The binder covers a mostly helical surface of a bacterial DUF5069 domain-containing protein, where aromatic and aliphatic side chains lie among charged ones and several loops border the helices. It is a minibinder of 68 residues.

Target sequence: MDLTKHAPRSVYDTLGGMRFLPRAIDKMRAEIAGTHGEYNARTGFGTRLFDLLGVDADGFEAIVRAHDTDDGVLEGLLAHKHPSVEAVAVFNHQVESWPEGNPEAQERHRTMLEKAGLGHRTDIVTMADRLDLDDGRDVPHGGHLGKGLAKH

Starting binder: SALEDFLEAVSLIQSASGFEFLYKKLLSPKAKTEIFTPKEYEIALKALEKYKEEYEKNKDEIDNFEDK

In silico complex, binder last:
């Protein structure tokens, strides 16, 4: 995977019912190959995915190295730890809603949109939607899950 | 067990919205009467309140929350 030429999969993509996991695999494959560019497979919100899976960045890397396919990586992760339905649900909810409920993070989110020339998109209130825009994906008015629309 | 699964989810609360998500589930009539015994319910509620307090004290690890 060459992330200097293509974006990783969206935060919204799922593998094994877990948001973010396809994106994390893309970033780790690119880091192993030395083609990750500005993307970082070891930091940021992706570390919350590692918490869910009971690994650290090195543990995640080891499993990605051991398998050529997404299904193989998923099998390896679940063999190490199989998160409960409830754990996956709270993780997915947090991925889909961040930075909801954190005024300091919300301000930083707005600043990041402004710096990207996207300050006019006042309807984009989540990290997941901002990252999709950053990656060159279309994002509908109010975001993919409608969280930027009035009244949720 | 249902309690063990819930406590695992509580340990993964890393945002106010995550807390509210689990708190809503715990307040449902099914949680109080069908899913948990009264003792289990008390343990689950205490675990949520404890994690809320710990989260509020430590919430500002902002640099670790942004992805690229």
């Amino acid at each position: 995977m060459d992330l200097t030429k293509h974006a990783p999969r969206s935060v919204y993509d799922t593998l094994g019912g877990m948001r973010f996991l396809p994106r994390a695999i893309d970033k780790m494959r690119a880091e192993i190959a030395g083609t990750h560019g500005e993307y970082n497979a070891r930091t940021g919100f992706g570390t919350r995915l590692f918490d869910l899976l009971g690994v650290d960045a090195d543990g995640f890397e080891a499993i990605v190295r051991a398998h050529d396919t997404d299904d193989g990586v998923l099998e390896g992760l679940l063999a190490h730890k199989h998160p409960s339905v409830e754990a996956v649900a709270v993780f997915n909810h947090q991925v889909e809603s961040w930075p909801e409920g954190n005024p300091e993070a919300q301000e930083r989110h707005r600043t990041m949109l402004e710096k990207a020339g996207l300050g006019h998109r006042t309807d984009i209130v989540t990290m997941a939607d901002r990252l999709d825009l950053d990656d060159g994906r279309d994002v509908p008015h109010g975001g993919h899950l409608g969280k930027g629309l009035a009244k949720h | 067990s249902a309690l063990e699964d819930f406590l695992e989810a509580v340990s993964l609360i890393q945002s106010a919205s995550g807390f509210e998500f689990l708190y809503k589930k715990l307040l449902s009539p099914k949680a109080k009467t069908e899913i948990f015994t009264p003792k289990e319910y008390e343990i689950a509620l205490k675990a949520l309140e404890k994690y809320k307090e710990e989260y509020e004290k430590n919430k500002d690890e902002i640099d670790n929350f942004e992805d690229k």

At the start, the binder's first two helices and their connecting loop lie along the target from Lys81 to Gly101, also touching Arg48, Asp51 and Leu52. Its C-terminal tail reaches toward the target's Arg23, Lys27, Phe45 and Arg130. Every structure and outcome here is computed, and none has been confirmed by experiment. Each candidate makes a few changes to the reference, the best design so far, and is compared with it.

## Candidate 1

With A16L/Y55W/E66A, predicted binding is about the same, and the reference stays. In the binder's tail, Ala66 gives up the salt bridges Glu66 makes with the target's Arg108 and Arg130. Leu16 only grazes the target's Gly101, and Trp55 finds no steady partner. Those salt bridges may be worth little, as is common where water competes for charged groups.

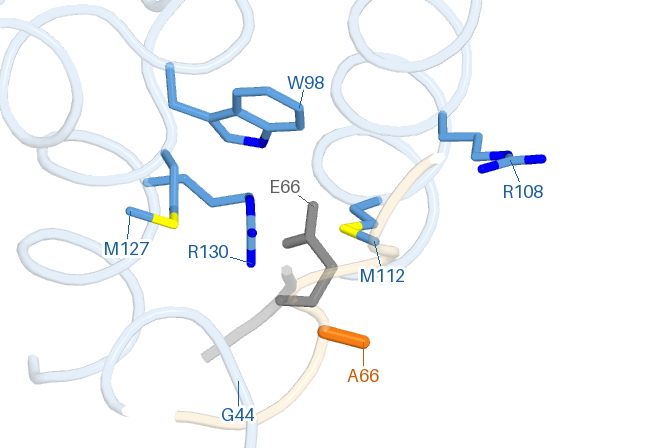
E66A near the target's Arg108, Met112 and Arg130, with the old side chain in gray, the new one in orange and target residues in blue. Dashes in these pictures mark polar contacts in a single prediction; the text follows the consensus of the predictions, so the two can differ.

## Candidate 2

E8D/A9V comes out far behind in the prediction. In the reference's first helix, Glu8 pairs with the target's Lys81 and hydrogen-bonds to Ser84, while Ala9 rests against the target's Glu86. The candidate cannot be placed reliably. Aspartate may be too short, or branched valine too bulky, but the two effects cannot be separated.

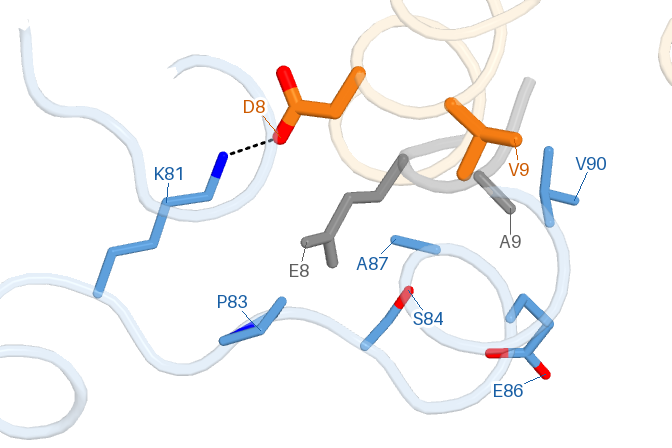
E8D/A9V beside the target's Lys81, Ser84 and Glu86.

## Candidate 3

L12I/K59R leaves predicted binding essentially unchanged. At the end of the binder's first helix, Ile12 keeps the target's Leu52 and the backbone hydrogen bond to Gln94, trading Asp51 and Ala87 for Phe91. This hydrophobic patch seems to accept more than one shape. The binder's Arg59 remains peripheral, and its Glu66 again loses its salt bridges at no apparent cost.

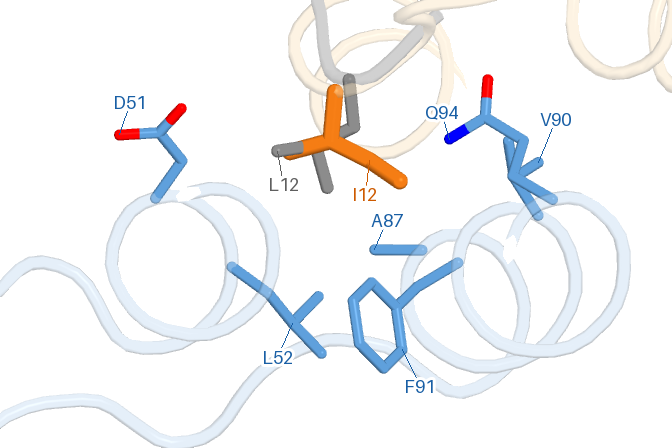
L12I among the target's Leu52, Ala87 and Phe91.

## Candidate 4

Predicted binding is weaker with A16K/F21L. In the binder's second helix, Phe21 covers the target's Ala89, Val90 and His93, whereas Leu21 reaches only the last two. Lys16 hardly meets the target's Gly101. Losing the broad aromatic face is a plausible cause, though the lysine may contribute.

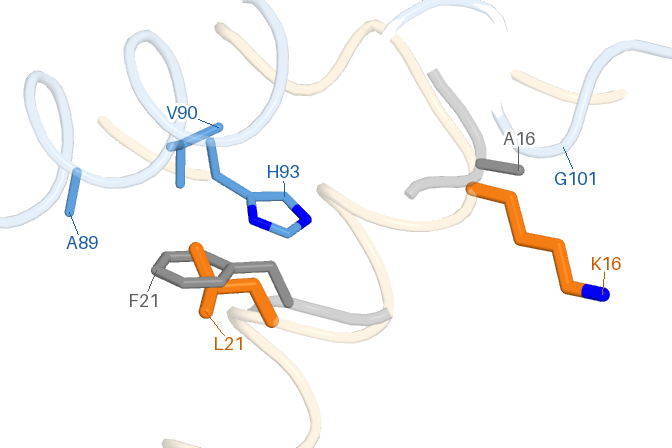
A16K/F21L with the target's Ala89, Val90, His93 and Gly101.

## Candidate 5

E8R/D67W falls behind in the prediction. The binder's Arg8 finds the backbone of the target's Asp51, but loses the bonds to Ser84 and puts a positive charge near Lys81. In the tail, Trp67 lies against the target's Phe45, Val95, Trp98 and Met127, giving up Asp67's salt bridges with Arg23 and Lys27. The new hydrophobic contact apparently cannot repay the lost charge pairing.

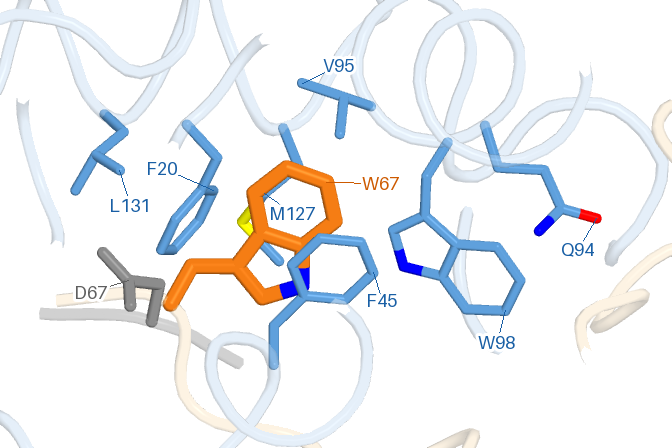
D67W with the target's Phe45, Val95, Trp98 and Met127.

## Candidate 6

L22A/K59L comes out level with the reference in the prediction. Shortening the binder's Leu22 removes its contact with the target's Val90, which the binder's Ile13 now touches, perhaps in compensation. Leu59 loses only a glancing approach to the target's Asn102. Neither original side chain looks essential.

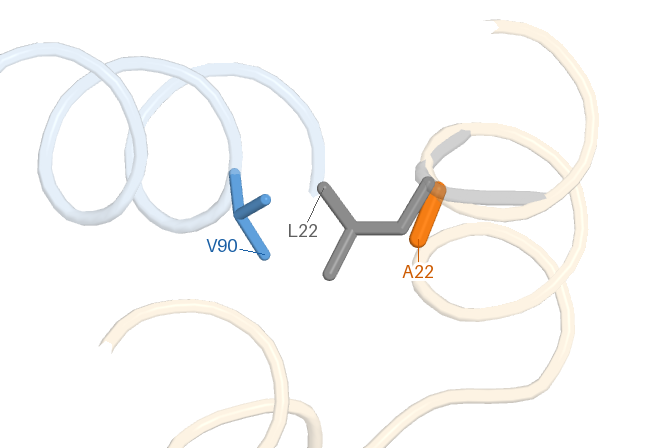
L22A beside the target's Val90.

## Candidate 7

For S15D/K25L, predicted binding hardly moves. In the binder's loop, Asp15 gains a salt bridge with the target's Arg48 and keeps its backbone bond to Gln94, but loses Ser15's side-chain bond to that residue. Leu25 gives up Lys25's salt bridge with the target's Glu86. The gains and losses may cancel, or each may be small.

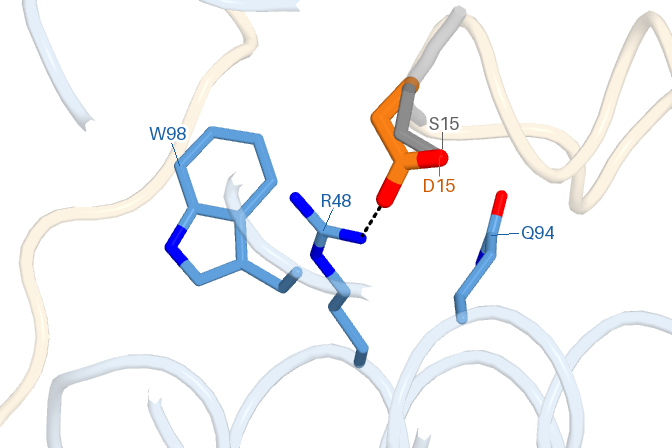
S15D among the target's Arg48, Gln94 and Trp98.

## Candidate 8

With L12M/S15T, predicted binding is stronger, and this candidate becomes the reference. The binder's Met12 retains the target's Leu52 and Ala87, leaves Asp51, and adds Val90 and Phe91. Thr15 preserves both of serine's hydrogen bonds to the target's Gln94 and its contact with Trp98. Flexible methionine probably fills the hydrophobic patch better, although threonine's extra methyl group could share the credit.

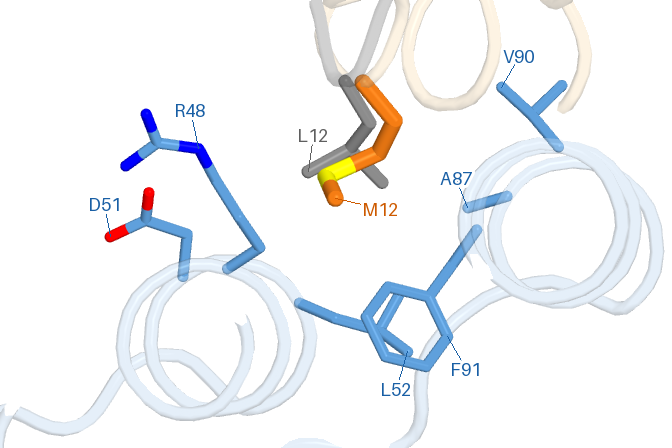
L12M with the target's Leu52, Ala87, Val90 and Phe91.

## Candidate 9

D5E/D60E comes out behind in the prediction. In the binder's first helix, Glu5 holds the target's Ser84 as Asp5 does, and even avoids a close approach to the like-charged Glu86. Glu60 loses only a faint touch on the target's Asn102. These contacts do not explain the decline.

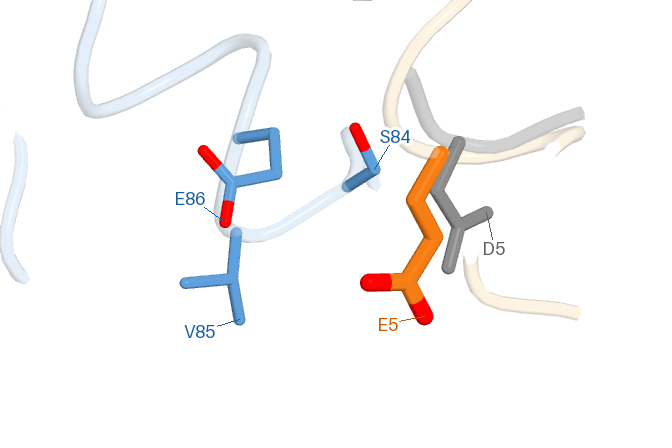
D5E near the target's Ser84 and Glu86.

## Candidate 10

Predicted binding is much weaker with E8R/F21L, and no dependable arrangement of the complex emerges. The changes remove the binder's acidic partner for the target's Lys81 and its aromatic ring over Ala89, Val90 and His93. Each has already appeared in a weaker candidate, so disturbing both helices together may leave too little to position them.

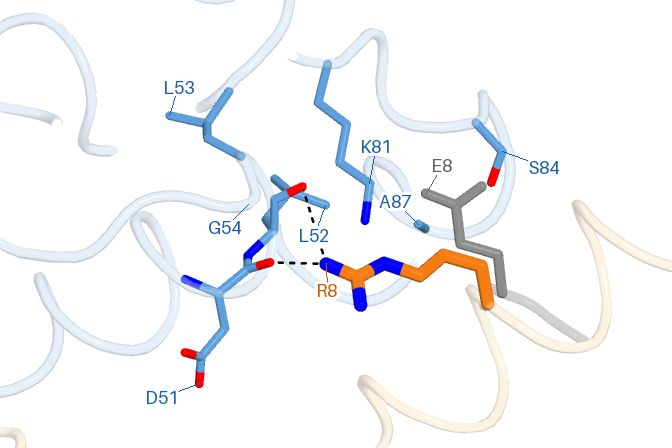
E8R near the target's Asp51, Lys81 and Ser84.

## Candidate 11

A9K/F65Y lands far behind in the prediction, with its placement on the target uncertain. In the reference, Ala9 sits against the target's Glu86, and the tail's Phe65 against Phe45 and Trp98. Lysine might seem a natural partner for glutamate, but there may be no room for it. Tyrosine's hydroxyl could also be unwelcome among the aromatic rings.

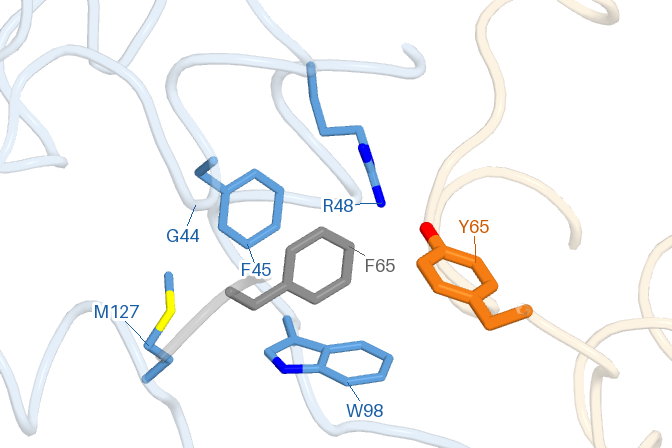
F65Y, with the variant laid onto the earlier design's pose, near the target's Phe45, Arg48 and Trp98.

## Candidate 12

I13V/D63E comes out ahead in the prediction and is carried forward as the reference. In the binder's fourth helix, Asp63 has no steady partner, but the longer Glu63 lies against the target's Trp98 and hydrogen-bonds to Asn102. The binder's Ile62 and Asp67 also gain hydrogen bonds, to the target's Arg48 and Phe45 backbone respectively. Val13, like isoleucine, only brushes the target, so glutamate's reach is the likelier explanation.

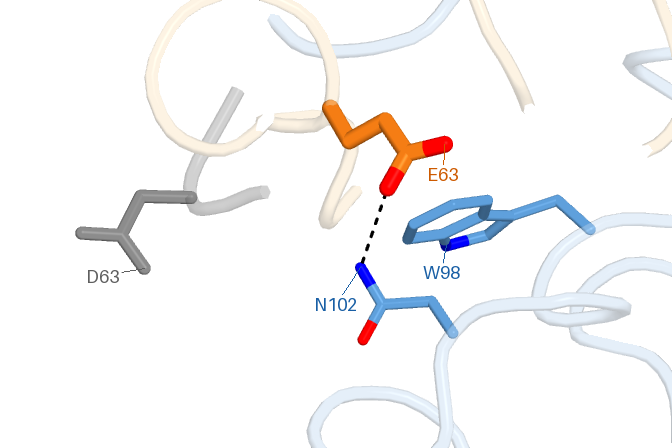
D63E, with the old binder laid onto the new pose, beside the target's Trp98 and Asn102.

## Candidate 13

K59A/E63Q makes predicted binding weaker. The binder's Gln63 leaves the target's Trp98 and Asn102 for a hydrogen bond to Arg48, and the bonds just gained by binder residues 62 and 67 disappear. Ala59 is out of contact. Since earlier candidates tolerate changes at 59, this suggests that position 63 needs glutamate's charge as well as its length.

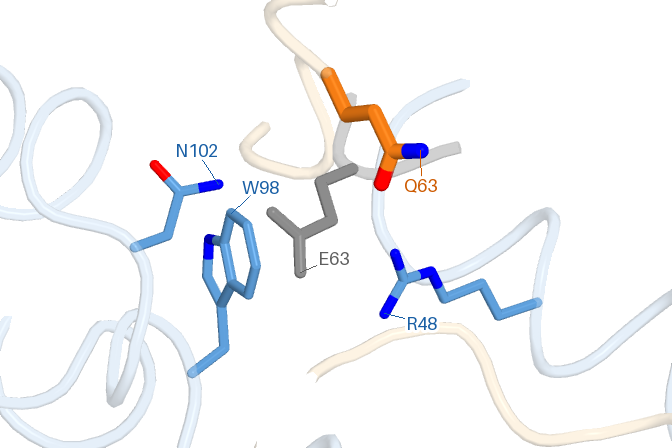
E63Q with the target's Arg48, Trp98 and Asn102.

## Candidate 14

With S17L/D67F, predicted binding is far weaker. The binder's Leu17 still touches the target's Glu100, but lacks Ser17's hydrogen bonds to His93 and Ser97. Phe67 settles against the target's Phe45, Met127 and Leu131, losing Asp67's salt bridge with Lys27 and its bond to the Phe45 backbone. Both changes trade directed polar contacts for nonpolar bulk, and either could be costly.

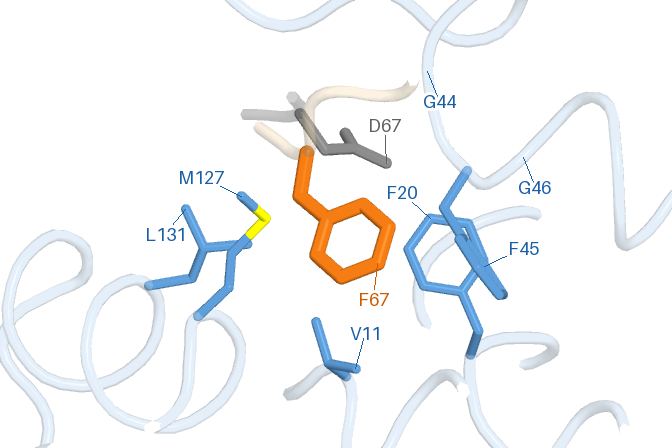
D67F among the target's Phe45, Met127 and Leu131.

## Candidate 15

Q14K/K39E/I62W comes out ahead in the prediction and becomes the reference. Like their predecessors, the binder's Lys14 lies along the target's Arg48 with a backbone bond to Gln94, and Trp62 bonds to Arg48 through its backbone. Glu39 stays clear of the target. Elsewhere, the binder's Met12 recovers contacts with the target's Ala87 and Val90 that lapsed in candidate 12, and its Phe65 adds Gly44. The benefit may be indirect, and no single change can claim it.

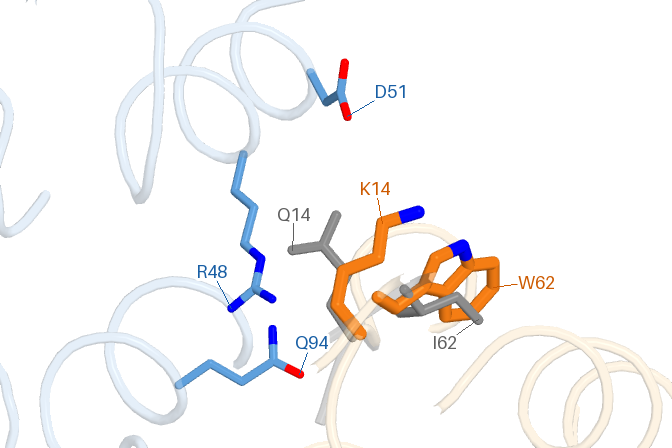
Q14K/I62W near the target's Arg48, Asp51 and Gln94.

## Candidate 16

G18L/D67S drops far behind in the prediction and yields no trustworthy complex. The reference's Gly18 just skims the target's His93 and Gln94, where leucine could be crowded. At binder position 67, serine is small and polar but cannot form aspartate's salt bridge with the target's Lys27. Either change, or both, may be responsible.

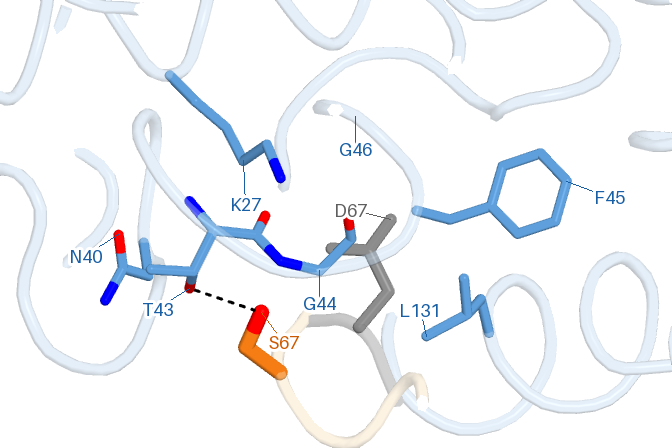
D67S near the target's Lys27, Gly44 and Phe45.

## Candidate 17

Predicted binding holds steady with G18S/F65I, so the reference is retained. The binder's Ser18 hydrogen-bonds to the target's Gln94, while Thr15 loses its side-chain bond there. Ile65 keeps the target's Gly44, Phe45, Arg48 and Trp98, losing Met127 but gaining a backbone bond to Trp98. Position 65 seems able to use a sizeable hydrophobic group without a ring.

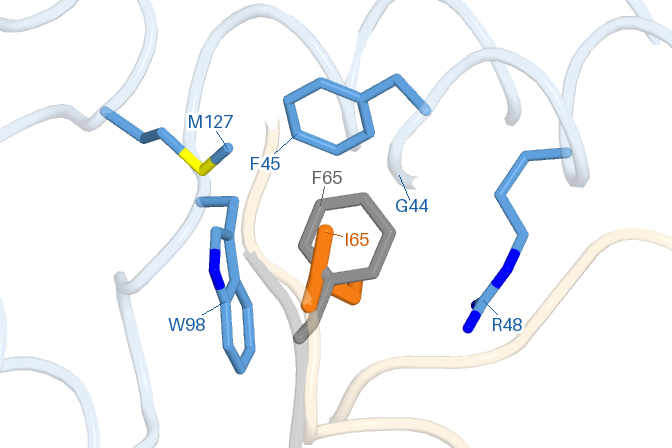
F65I among the target's Gly44, Phe45, Arg48 and Trp98.

## Candidate 18

A9D/A16K/F65A gives much weaker predicted binding, and the binder's position is unresolved. Asp9 would put a negative charge beside the target's Glu86, and Ala65 would remove most of the side chain lying against Phase45's aromatic patch, which includes the target's Trp98 and Met127. Lys16 replaces an alanine with little contact. Charge repulsion and lost packing are both plausible, but neither is isolated.

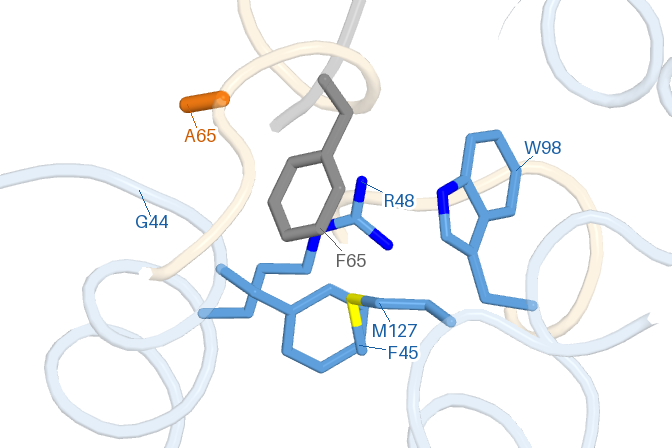
F65A with the target's Phe45, Trp98 and Met127.

## Candidate 19

A16S/E66N comes out behind in the prediction. The binder's Ser16 gains a hydrogen bond to the backbone of the target's Gly101. Asn66 loses the salt bridge with the target's Arg130 and most contact with Met112, and the binder's Lys68 parts from the target's Asp134. Candidate 1 tolerates alanine at 66, so the Arg130 bridge alone is an unconvincing explanation, and a wider disturbance of the tail may matter.

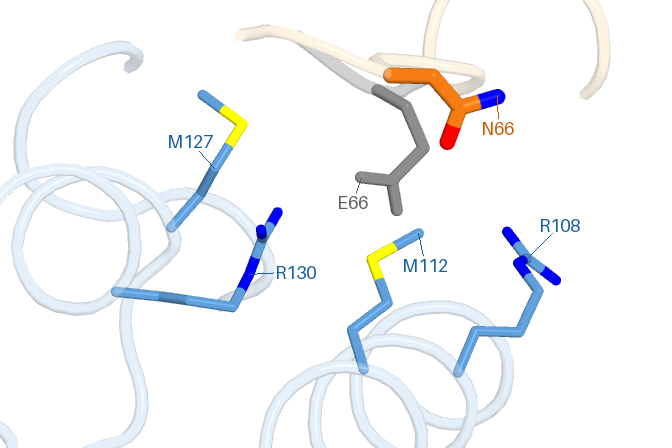
E66N near the target's Arg108, Met112 and Arg130.

## What the target favors

The best design is candidate 15, which carries L12M/I13V/Q14K/S15T/K39E/I62W/D63E. Its modelled interface is confident, and its predicted binding is much stronger than that of the starting design.

Final binder: SALEDFLEAVSMVKTASGFEFLYKKLLSPKAKTEIFTPEEYEIALKALEKYKEEYEKNKDEWENFEDK

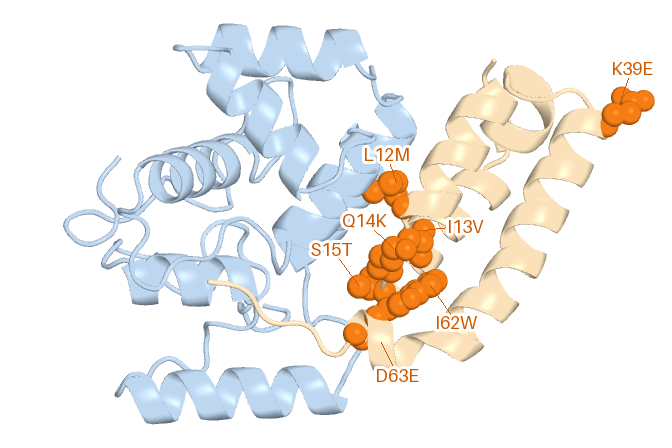
The whole final complex, with the target in pale blue, the binder in pale orange and side chains that differ from the start as orange spheres.

Because the changes come in groups, preferences at single positions are inferences. In the binder's first helix, the predictions favor glutamate at 8, facing the target's Lys81 and Ser84, small alanine at 9, and methionine at 12 for the patch around the target's Leu52, Ala87 and Val90. Next come small hydroxyl-bearing residues, the binder's Thr15 and Ser17, bonding to the target's His93, Gln94 and Ser97. Binder position 18 appears to suit glycine or serine, and 21 a phenylalanine over the target's Val90 and His93.

Toward the binder's tail, the predictions favor glutamate at 63, reaching the target's Trp98 and Asn102, and phenylalanine or isoleucine at 65, against the target's Phe45 and Trp98. Position 67 appears to need aspartate, paired with the target's Lys27. Binder positions 22, 25, 55 and 59 look more permissive.

The predictions argue against reversing the charge at binder position 8, enlarging 9, putting leucine at 17, 18 or 21, or replacing Asp67 with a neutral residue. They favor filling the target's hydrophobic patches while keeping the neighboring polar contacts intact.